Target: FliT, the flagellar biosynthesis chaperone for FliD, from an unclassified Shewanella.

Target sequence: MTSQQSALAQVNQDVAATLAALANTPSEDVNSDDLVSKLQELSLQRQNILDVLLADETLTDVSFWQEQWQLTQTFSQGAIEARDHRQSLLHAGRQTTRHINMYQSIDDNR

Starting minibinder: MSKKEEVEEVIEELKKLFKKDEVSLDDLIEIIDLLDEEGYFQLALIIHKVIEEFFRESKGKKLSSEDIKELIERAIEKLEEYKKKNQ

Structure prediction before any mutation:
Amino acid sequence: MTSQQSALAQVNQDVAATLAALANTPSEDVNSDDLVSKLQELSLQRQNILDVLLADETLTDVSFWQEQWQLTQTFSQGAIEARDHRQSLLHAGRQTTRHINMYQSIDDNR
Amino acid sequence: MSKKEEVEEVIEELKKLFKKDEVSLDDLIEIIDLLDEEGYFQLALIIHKVIEEFFRESKGKKLSSEDIKELIERAIEKLEEYKKKNQ
């Protein structure tokens, strides 16, 4: 169990670093495409690790799960903001506060 | 309240939502918000994952009330699996 928790901690750091790098990289930069691909790969890795930990009935620490839930929400919001920043170059003046919904990122034109 | 009883309550709330004439993603998000407020973070994570997977499979299509009902069925299924493993 410790190895899965250690892997989760590493992936959490890598996701946070990738999101920070995306926030500081112009959307037209070639490196932004690589960062988006890396973020997608890391998100899948994170979800797979969380699935293993969710199946562990001995892992009942409320603070641990609260942290992972809070990180999940933070990462989902960061991914939406990175996408909206890249799209804003095509949609100048669009209001984004009303439409920040991590699930609506898969809607119509997204 | 035991872990099993918490899961059963969420499953029952999802079943009630499924029986409504019209459902939306907001109705599911309200359940997740309640789980967050009550401290049931593992359950919030399970439902969140189901929603993300469903939207990824939908490839950007707009979701109808029937699509949301299928999403609810998947959430119930995952919660039943979670309940069984944590007996």

All structures and outcomes below were computed predictions, unconfirmed by experiment.

## Variant 1: H48Y

Binder H48, on helix 3, lay against target W69 and T72. For the binder carrying H48Y, predicted association was strongly disfavored relative to the starting design, which stayed the incumbent. The binder moved, and Y48 met target L90, G93, R94 and T97 instead. The larger ring probably did not fit the histidine's site.

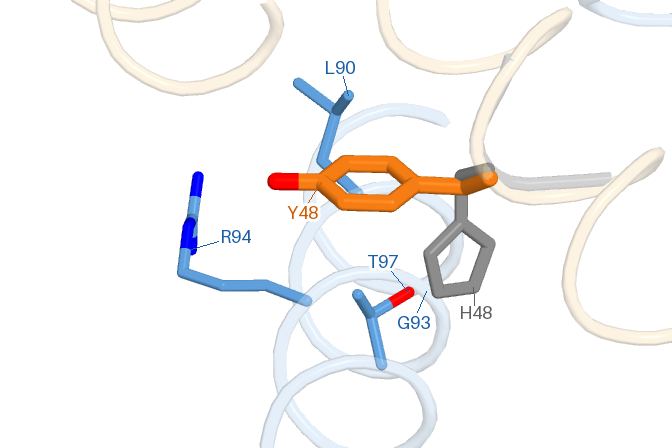
H48Y near target L90, G93, R94 and T97, with the old binder overlaid on the new pose (old side chain gray, new orange, target residues blue). These views use one predicted model apiece and draw its polar contacts as dashes; the description keeps to bonds found in a majority of the models.

## Variant 2: H48L+Y82F+K85H

Binder H48 contacted target W69 and T72, while Y82 and K85 on binder helix 4 grazed target L54 and E57, respectively. Judged against the incumbent, H48L+Y82F+K85H conferred greatly diminished predicted binding. No reliable complex emerged. Losing the polar histidine ring may have mattered, but the mutations were not separated.

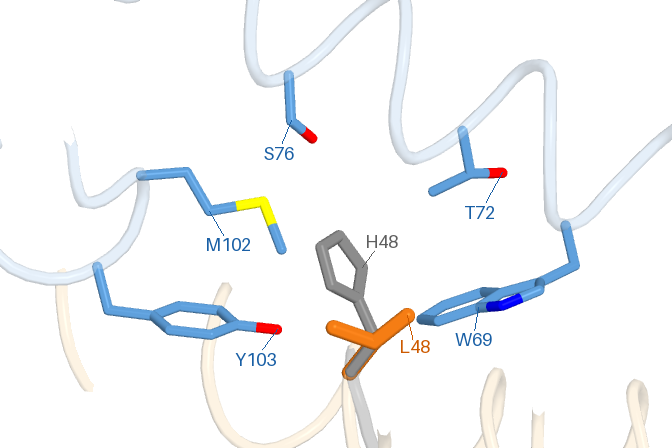
H48L overlaid on the earlier pose, with target W69, T72, S76, M102 and Y103.

## Variant 3: E73R

Binder E73, on helix 4, had no consistent contact with the target. E73R sent predicted binding far down from the incumbent. The binder could not be placed with confidence. Interface contacts did not explain this, though the charge reversal might have disturbed the binder's own fold.

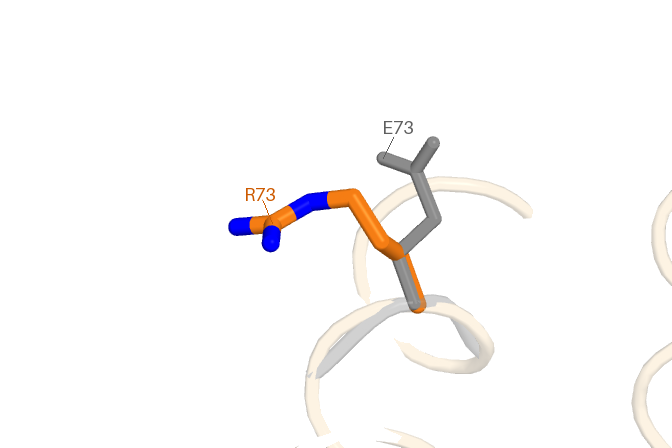
E73R overlaid on the earlier pose, with no target residue close enough to draw.

## Variant 4: A44N+I46M+K85A

On binder helix 3, A44 rested on target W69 and I46 on target L54; binder K85 brushed target E57. With A44N+I46M+K85A, the binder was predicted to grip the target worse than the incumbent. Each position kept its partner, but the pose moved and binder E52 gained a hydrogen bond to target Q47. A larger, polar asparagine may have suited the tryptophan less well than alanine, although its effect was not isolated.

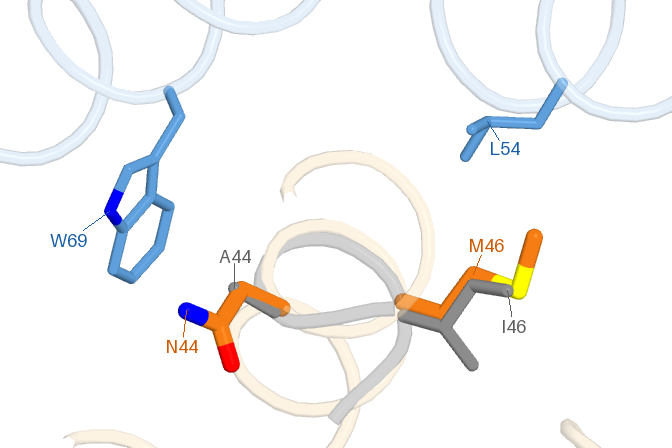
A44N and I46M with target L54 and W69.

## Variant 5: I51F

Binder I51, on helix 3, made no lasting target contact. With the incumbent as reference, I51F came out better in predicted binding. F51 settled against target Y103, while binder E52 lost its hydrogen bond to target S76. The longer aromatic side chain apparently reached a tyrosine that isoleucine could not, outweighing that loss. I51F was carried forward as the new incumbent.

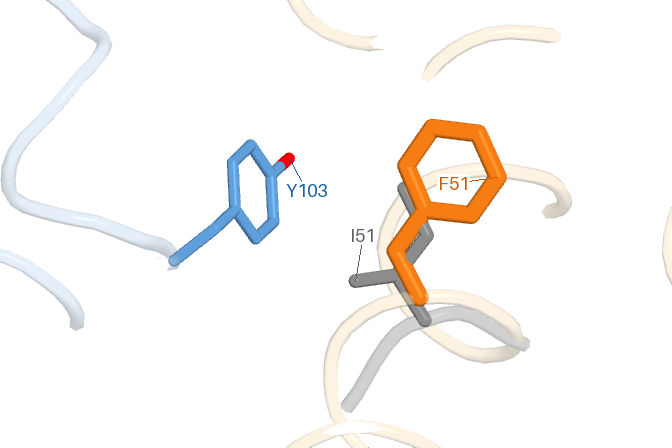
I51F with target Y103.

## Variant 6: D36M

In the incumbent, D36 on helix 2 lightly touched target W69, Q73 and H99. Following D36M, the target was expected to be bound far worse than by the incumbent. No dependable pose remained to explain why. A short, charged side chain may have suited this edge of the interface better than a long, nonpolar one.

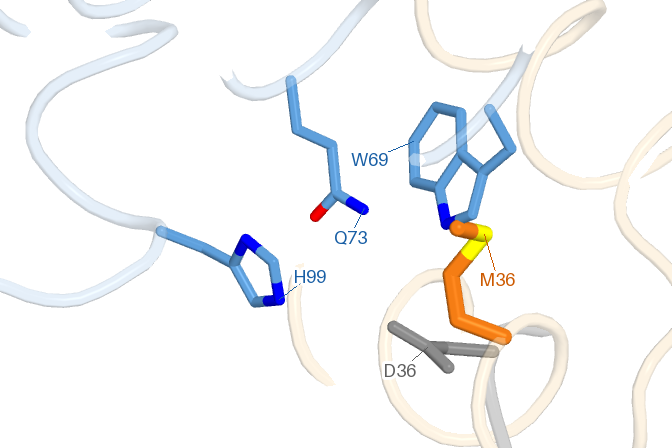
D36M overlaid on the earlier pose, with target W69, Q73 and H99.

## Variant 7: L45E+F51L+G60L

On binder helix 3, L45 nestled among target W65, Q68, W69 and T72, and F51 met target Y103. Binder loop residue G60 skimmed target I106 and D107. For the binder carrying L45E+F51L+G60L, modelled association was heavily disfavored relative to the incumbent.

In a shifted pose, E45 hydrogen-bonded to target T72 and the W69 backbone but no longer covered W65 or Q68. L51 and L60 had no steady partners, and binder F55 left target Y103. Placing a charge in a largely hydrophobic site and removing an aromatic contact were both plausible costs.

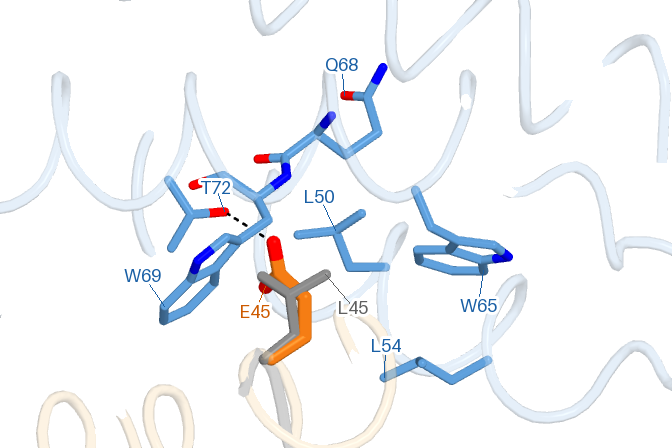
L45E with target L50, L54, W65, Q68, W69 and T72.

## Variant 8: D36V

Binder D36 sat at the fringe of target W69, Q73 and H99. Judged against the incumbent, D36V conferred diminished predicted binding. V36 pressed against target W69, but the binder shifted and its I29, H48 and F51 lost interactions with target Y103. The local gain seemed to come at that tyrosine's expense; like methionine, valine was a poor nonpolar substitute for aspartate.

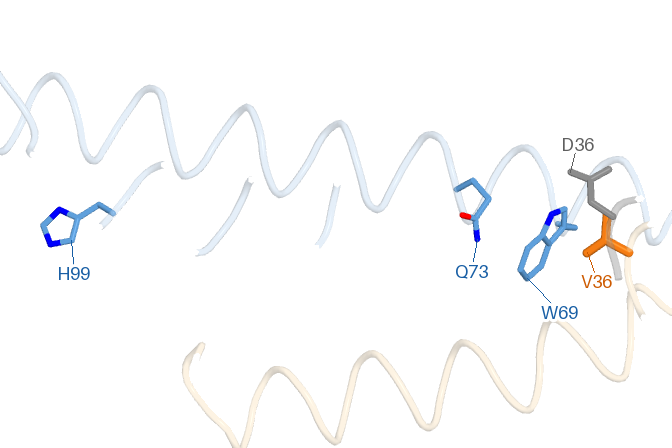
D36V with target W69, Q73 and H99.

## Variant 9: F41L+A44F+L45M

Binder F41, A44 and L45 converged on target W69 from helix 3. F41 also covered target V62, W65 and Q66, and L45 target W65, Q68 and T72. F41L+A44F+L45M took computed binding sharply down from the incumbent. No convincing pose was found. Redistributing bulk probably spoiled the fit around the tryptophans, even though every replacement was hydrophobic.

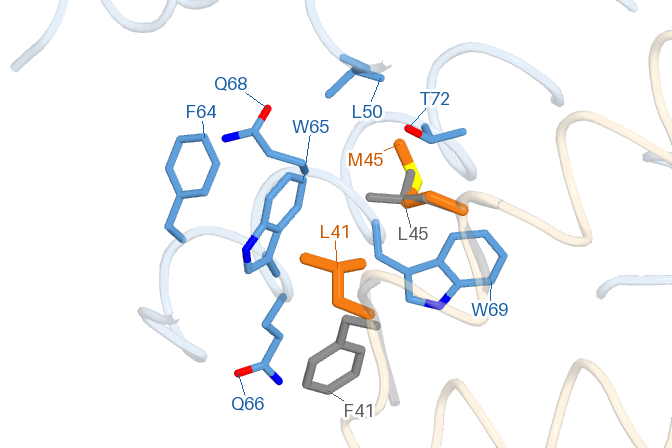
L45M and F41L overlaid on the earlier pose, with target residues including W65, Q66, Q68, W69 and T72.

## Variant 10: L25V+Q42K+S58N

Binder L25, on helix 2, contacted target Y103. On binder helix 3, Q42 lay across target L54 and W65, and S58 had no regular partner. With L25V+Q42K+S58N, the binder was predicted to grip the target better than the incumbent.

K42 kept both contacts, presumably through its hydrocarbon stem, while V25 only grazed target Y103 and N58 target S105. Binder I29 left target Y103, but binder F55 gained target Q104 and S105, and binder G60 formed a backbone-to-backbone hydrogen bond with that serine. Closer pairing with this target loop was the likely benefit, though no single mutation could be credited. All three joined I51F in the new incumbent.

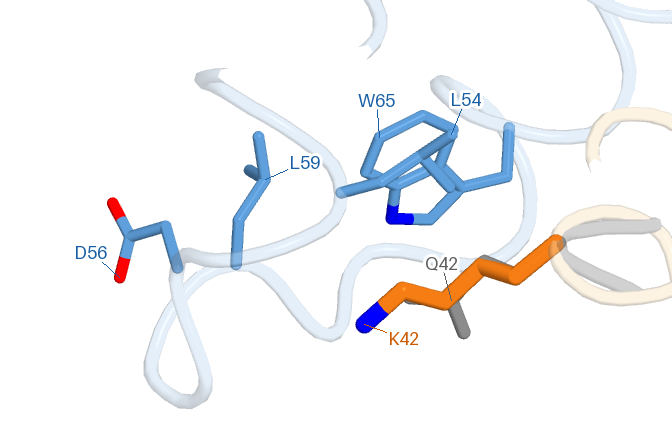
Q42K with target L54, D56, L59 and W65.

## Variant 11: F51Y

Binder F51 rested against target Y103. With the incumbent as reference, F51Y came out far worse in predicted binding. The pose changed, Y51 met target H99, and binder I32 and H48 lost their hold on target Y103. The added hydroxyl may have been too bulky or too polar for a site that accommodated phenylalanine.

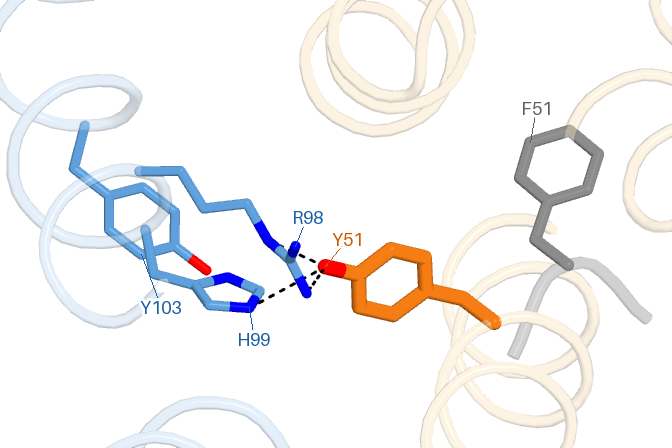
F51Y with target R98, H99 and Y103.

## Variant 12: E52D

Binder E52, on helix 3, made only glancing contact with target Y103. Following E52D, the target was expected to be bound about as well as by the incumbent. D52 kept the charge and the faint contact, suggesting that length mattered little here. The mutation was not kept.

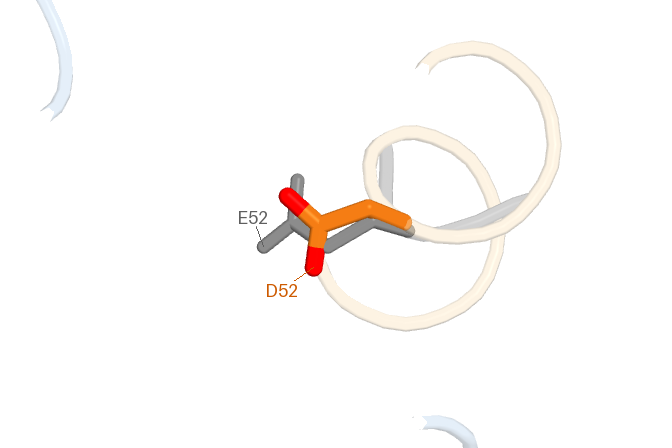
E52D, with no target residue near enough to show.

## Variant 13: A44P

Binder A44 set its methyl group against target W69. For the binder carrying A44P, predicted association was strongly disfavored relative to the incumbent. The binder's placement became uncertain. Proline lacks the backbone NH needed for helical hydrogen bonding and probably distorted helix 3 between F41 and L45.

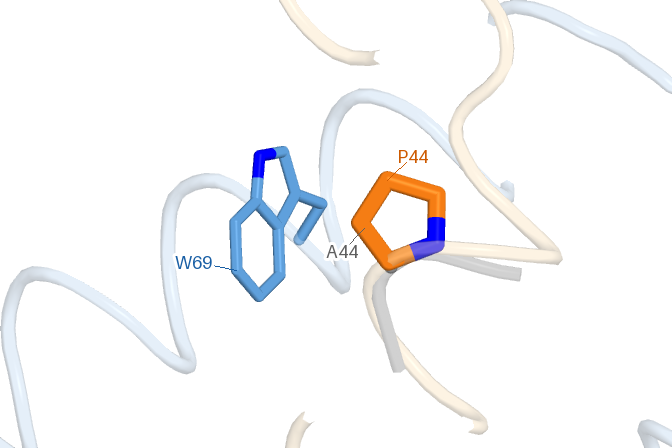
A44P with target W69.

## Variant 14: K59Y

Binder K59, in the loop after helix 3, lay near another positive charge, target R83. Judged against the incumbent, K59Y conferred no appreciable change in predicted binding. Y59 removed the like-charge pairing and leaned on target S105, so any repulsion had perhaps been mild. The incumbent stood.

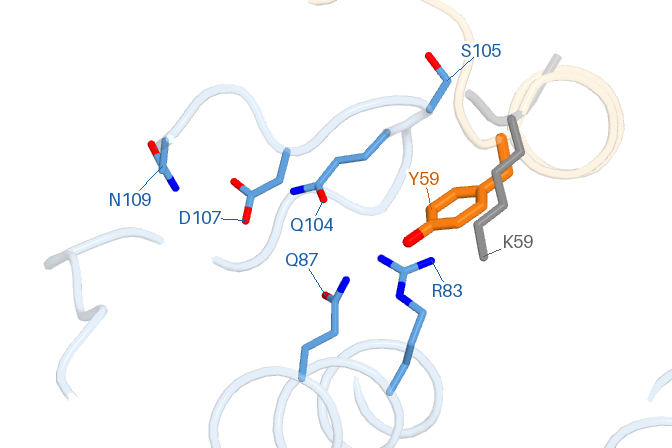
K59Y with target R83, Q87, Q104, S105, D107 and N109.

## Variant 15: K3E

Binder K3, on helix 1, just reached target E57. K3E left computed binding essentially flat against the incumbent. E3 made no persistent contact, which suggested that the original pairing of opposite charges had contributed little. K3 was retained.

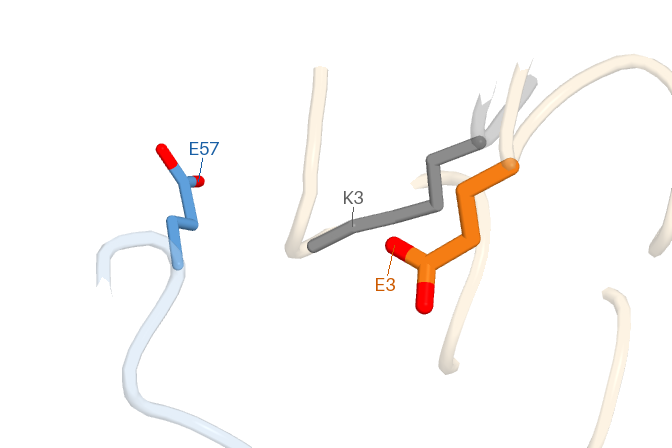
K3E with target E57.

## Variant 16: K85N

Binder K85, near the end of helix 4, brushed target E57. With K85N, the binder was predicted to grip the target about as well as the incumbent. N85 kept that marginal contact, so a positive charge seemed dispensable here. The mutation was not carried forward.

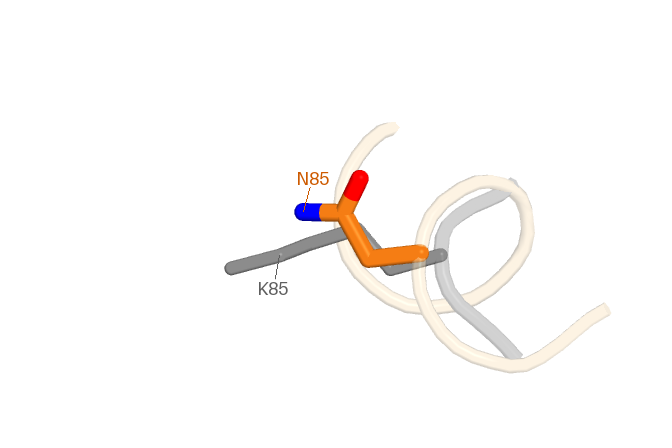
K85N, with no target residue within drawing range.

## Variant 17: L45V+I46V+L63Q

On binder helix 3, L45 contacted target W65, Q68, W69 and T72, and I46 target L54; binder loop residue L63 lay against target S105. With the incumbent as reference, L45V+I46V+L63Q came out far worse in modelled binding.

V45 reached only target L54 and W69, V46 kept target L54, and Q63 had no stable partner. Binder G60 and K61 lost their backbone hydrogen bonds to target S105, and new ones from binder D36 and K42 did not compensate. Smaller side chains on the helix and a loosened loop could each have contributed.

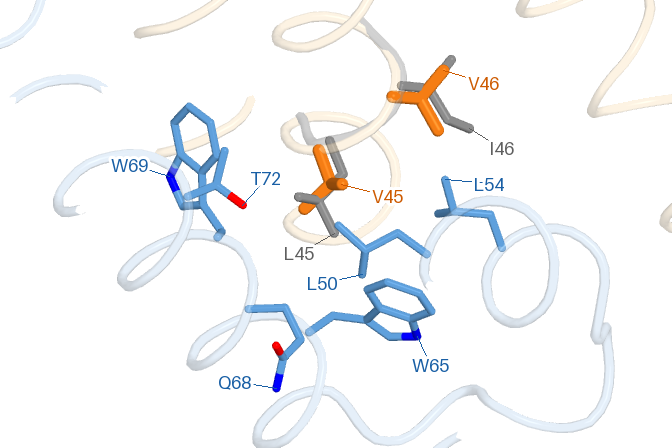
L45V and I46V with target L50, L54, W65, Q68, W69 and T72.

## Variant 18: K59P

Binder loop residue K59 sat close to target R83. Following K59P, the target was expected to be bound worse than by the incumbent. P59 found no steady partner. Despite new hydrogen bonds from binder D36 and K42, binder I46 lost target L54, and binder F55 lost target Y103 and Q104. Since tyrosine had been tolerated, proline's restricted backbone was a likelier cause than the missing charge.

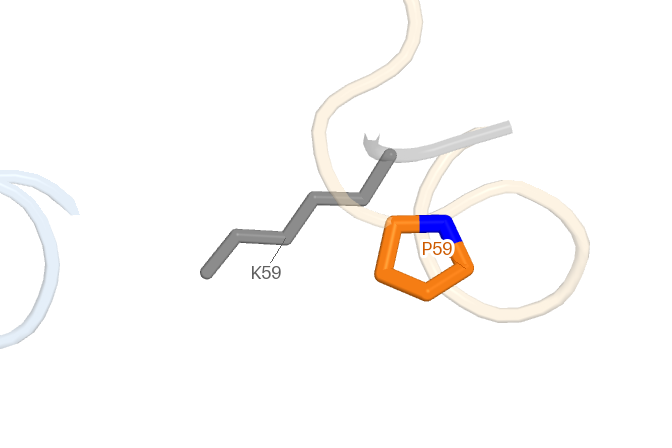
K59P with the old binder overlaid on the new pose and no target residue close enough to draw.

## Final design and what the predictions favored

The best design was variant 10, carrying L25V+Q42K+I51F+S58N. Its predicted binding was far better than that of the start, and its interface was modelled with confidence.

Final sequence: MSKKEEVEEVIEELKKLFKKDEVSVDDLIEIIDLLDEEGYFKLALIIHKVFEEFFRENKGKKLSSEDIKELIERAIEKLEEYKKKNQ

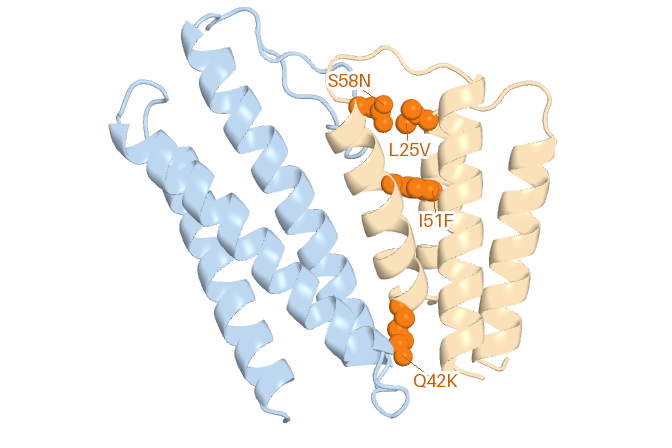
The whole final complex, with the target pale blue, the binder pale orange and side chains that differ from the start as orange spheres.

The predictions favored an unbroken binder helix 3 fitted closely to target W65 and W69: an aromatic ring at 41, a small alanine at 44 and leucine at 45. Beside these, binder K42 and I46 covered target L54, and positively charged binder K49 formed a salt bridge with target D51.

They also favored engaging the target loop from Y103 to S105. Binder I32 and H48 each bridged target W69 and Y103, with the histidine hydrogen-bonding to target S76 and Y103. Binder F51 and F55 supplied nonpolar rings against that tyrosine, while binder L63 and the backbone of G60 and K61 held target S105.

The single changes to avoid, as modelled, were tyrosine at binder 48 or 51, proline at 44 or 59, methionine or valine at 36, and arginine at 73. Every combination that replaced binder L45 also fared far worse. At the binder's periphery, K3E, E52D, K59Y and K85N were tolerated without predicted gain. New contacts were generally disfavored when they came at the cost of those with the target's tryptophans or its Y103 to S105 loop.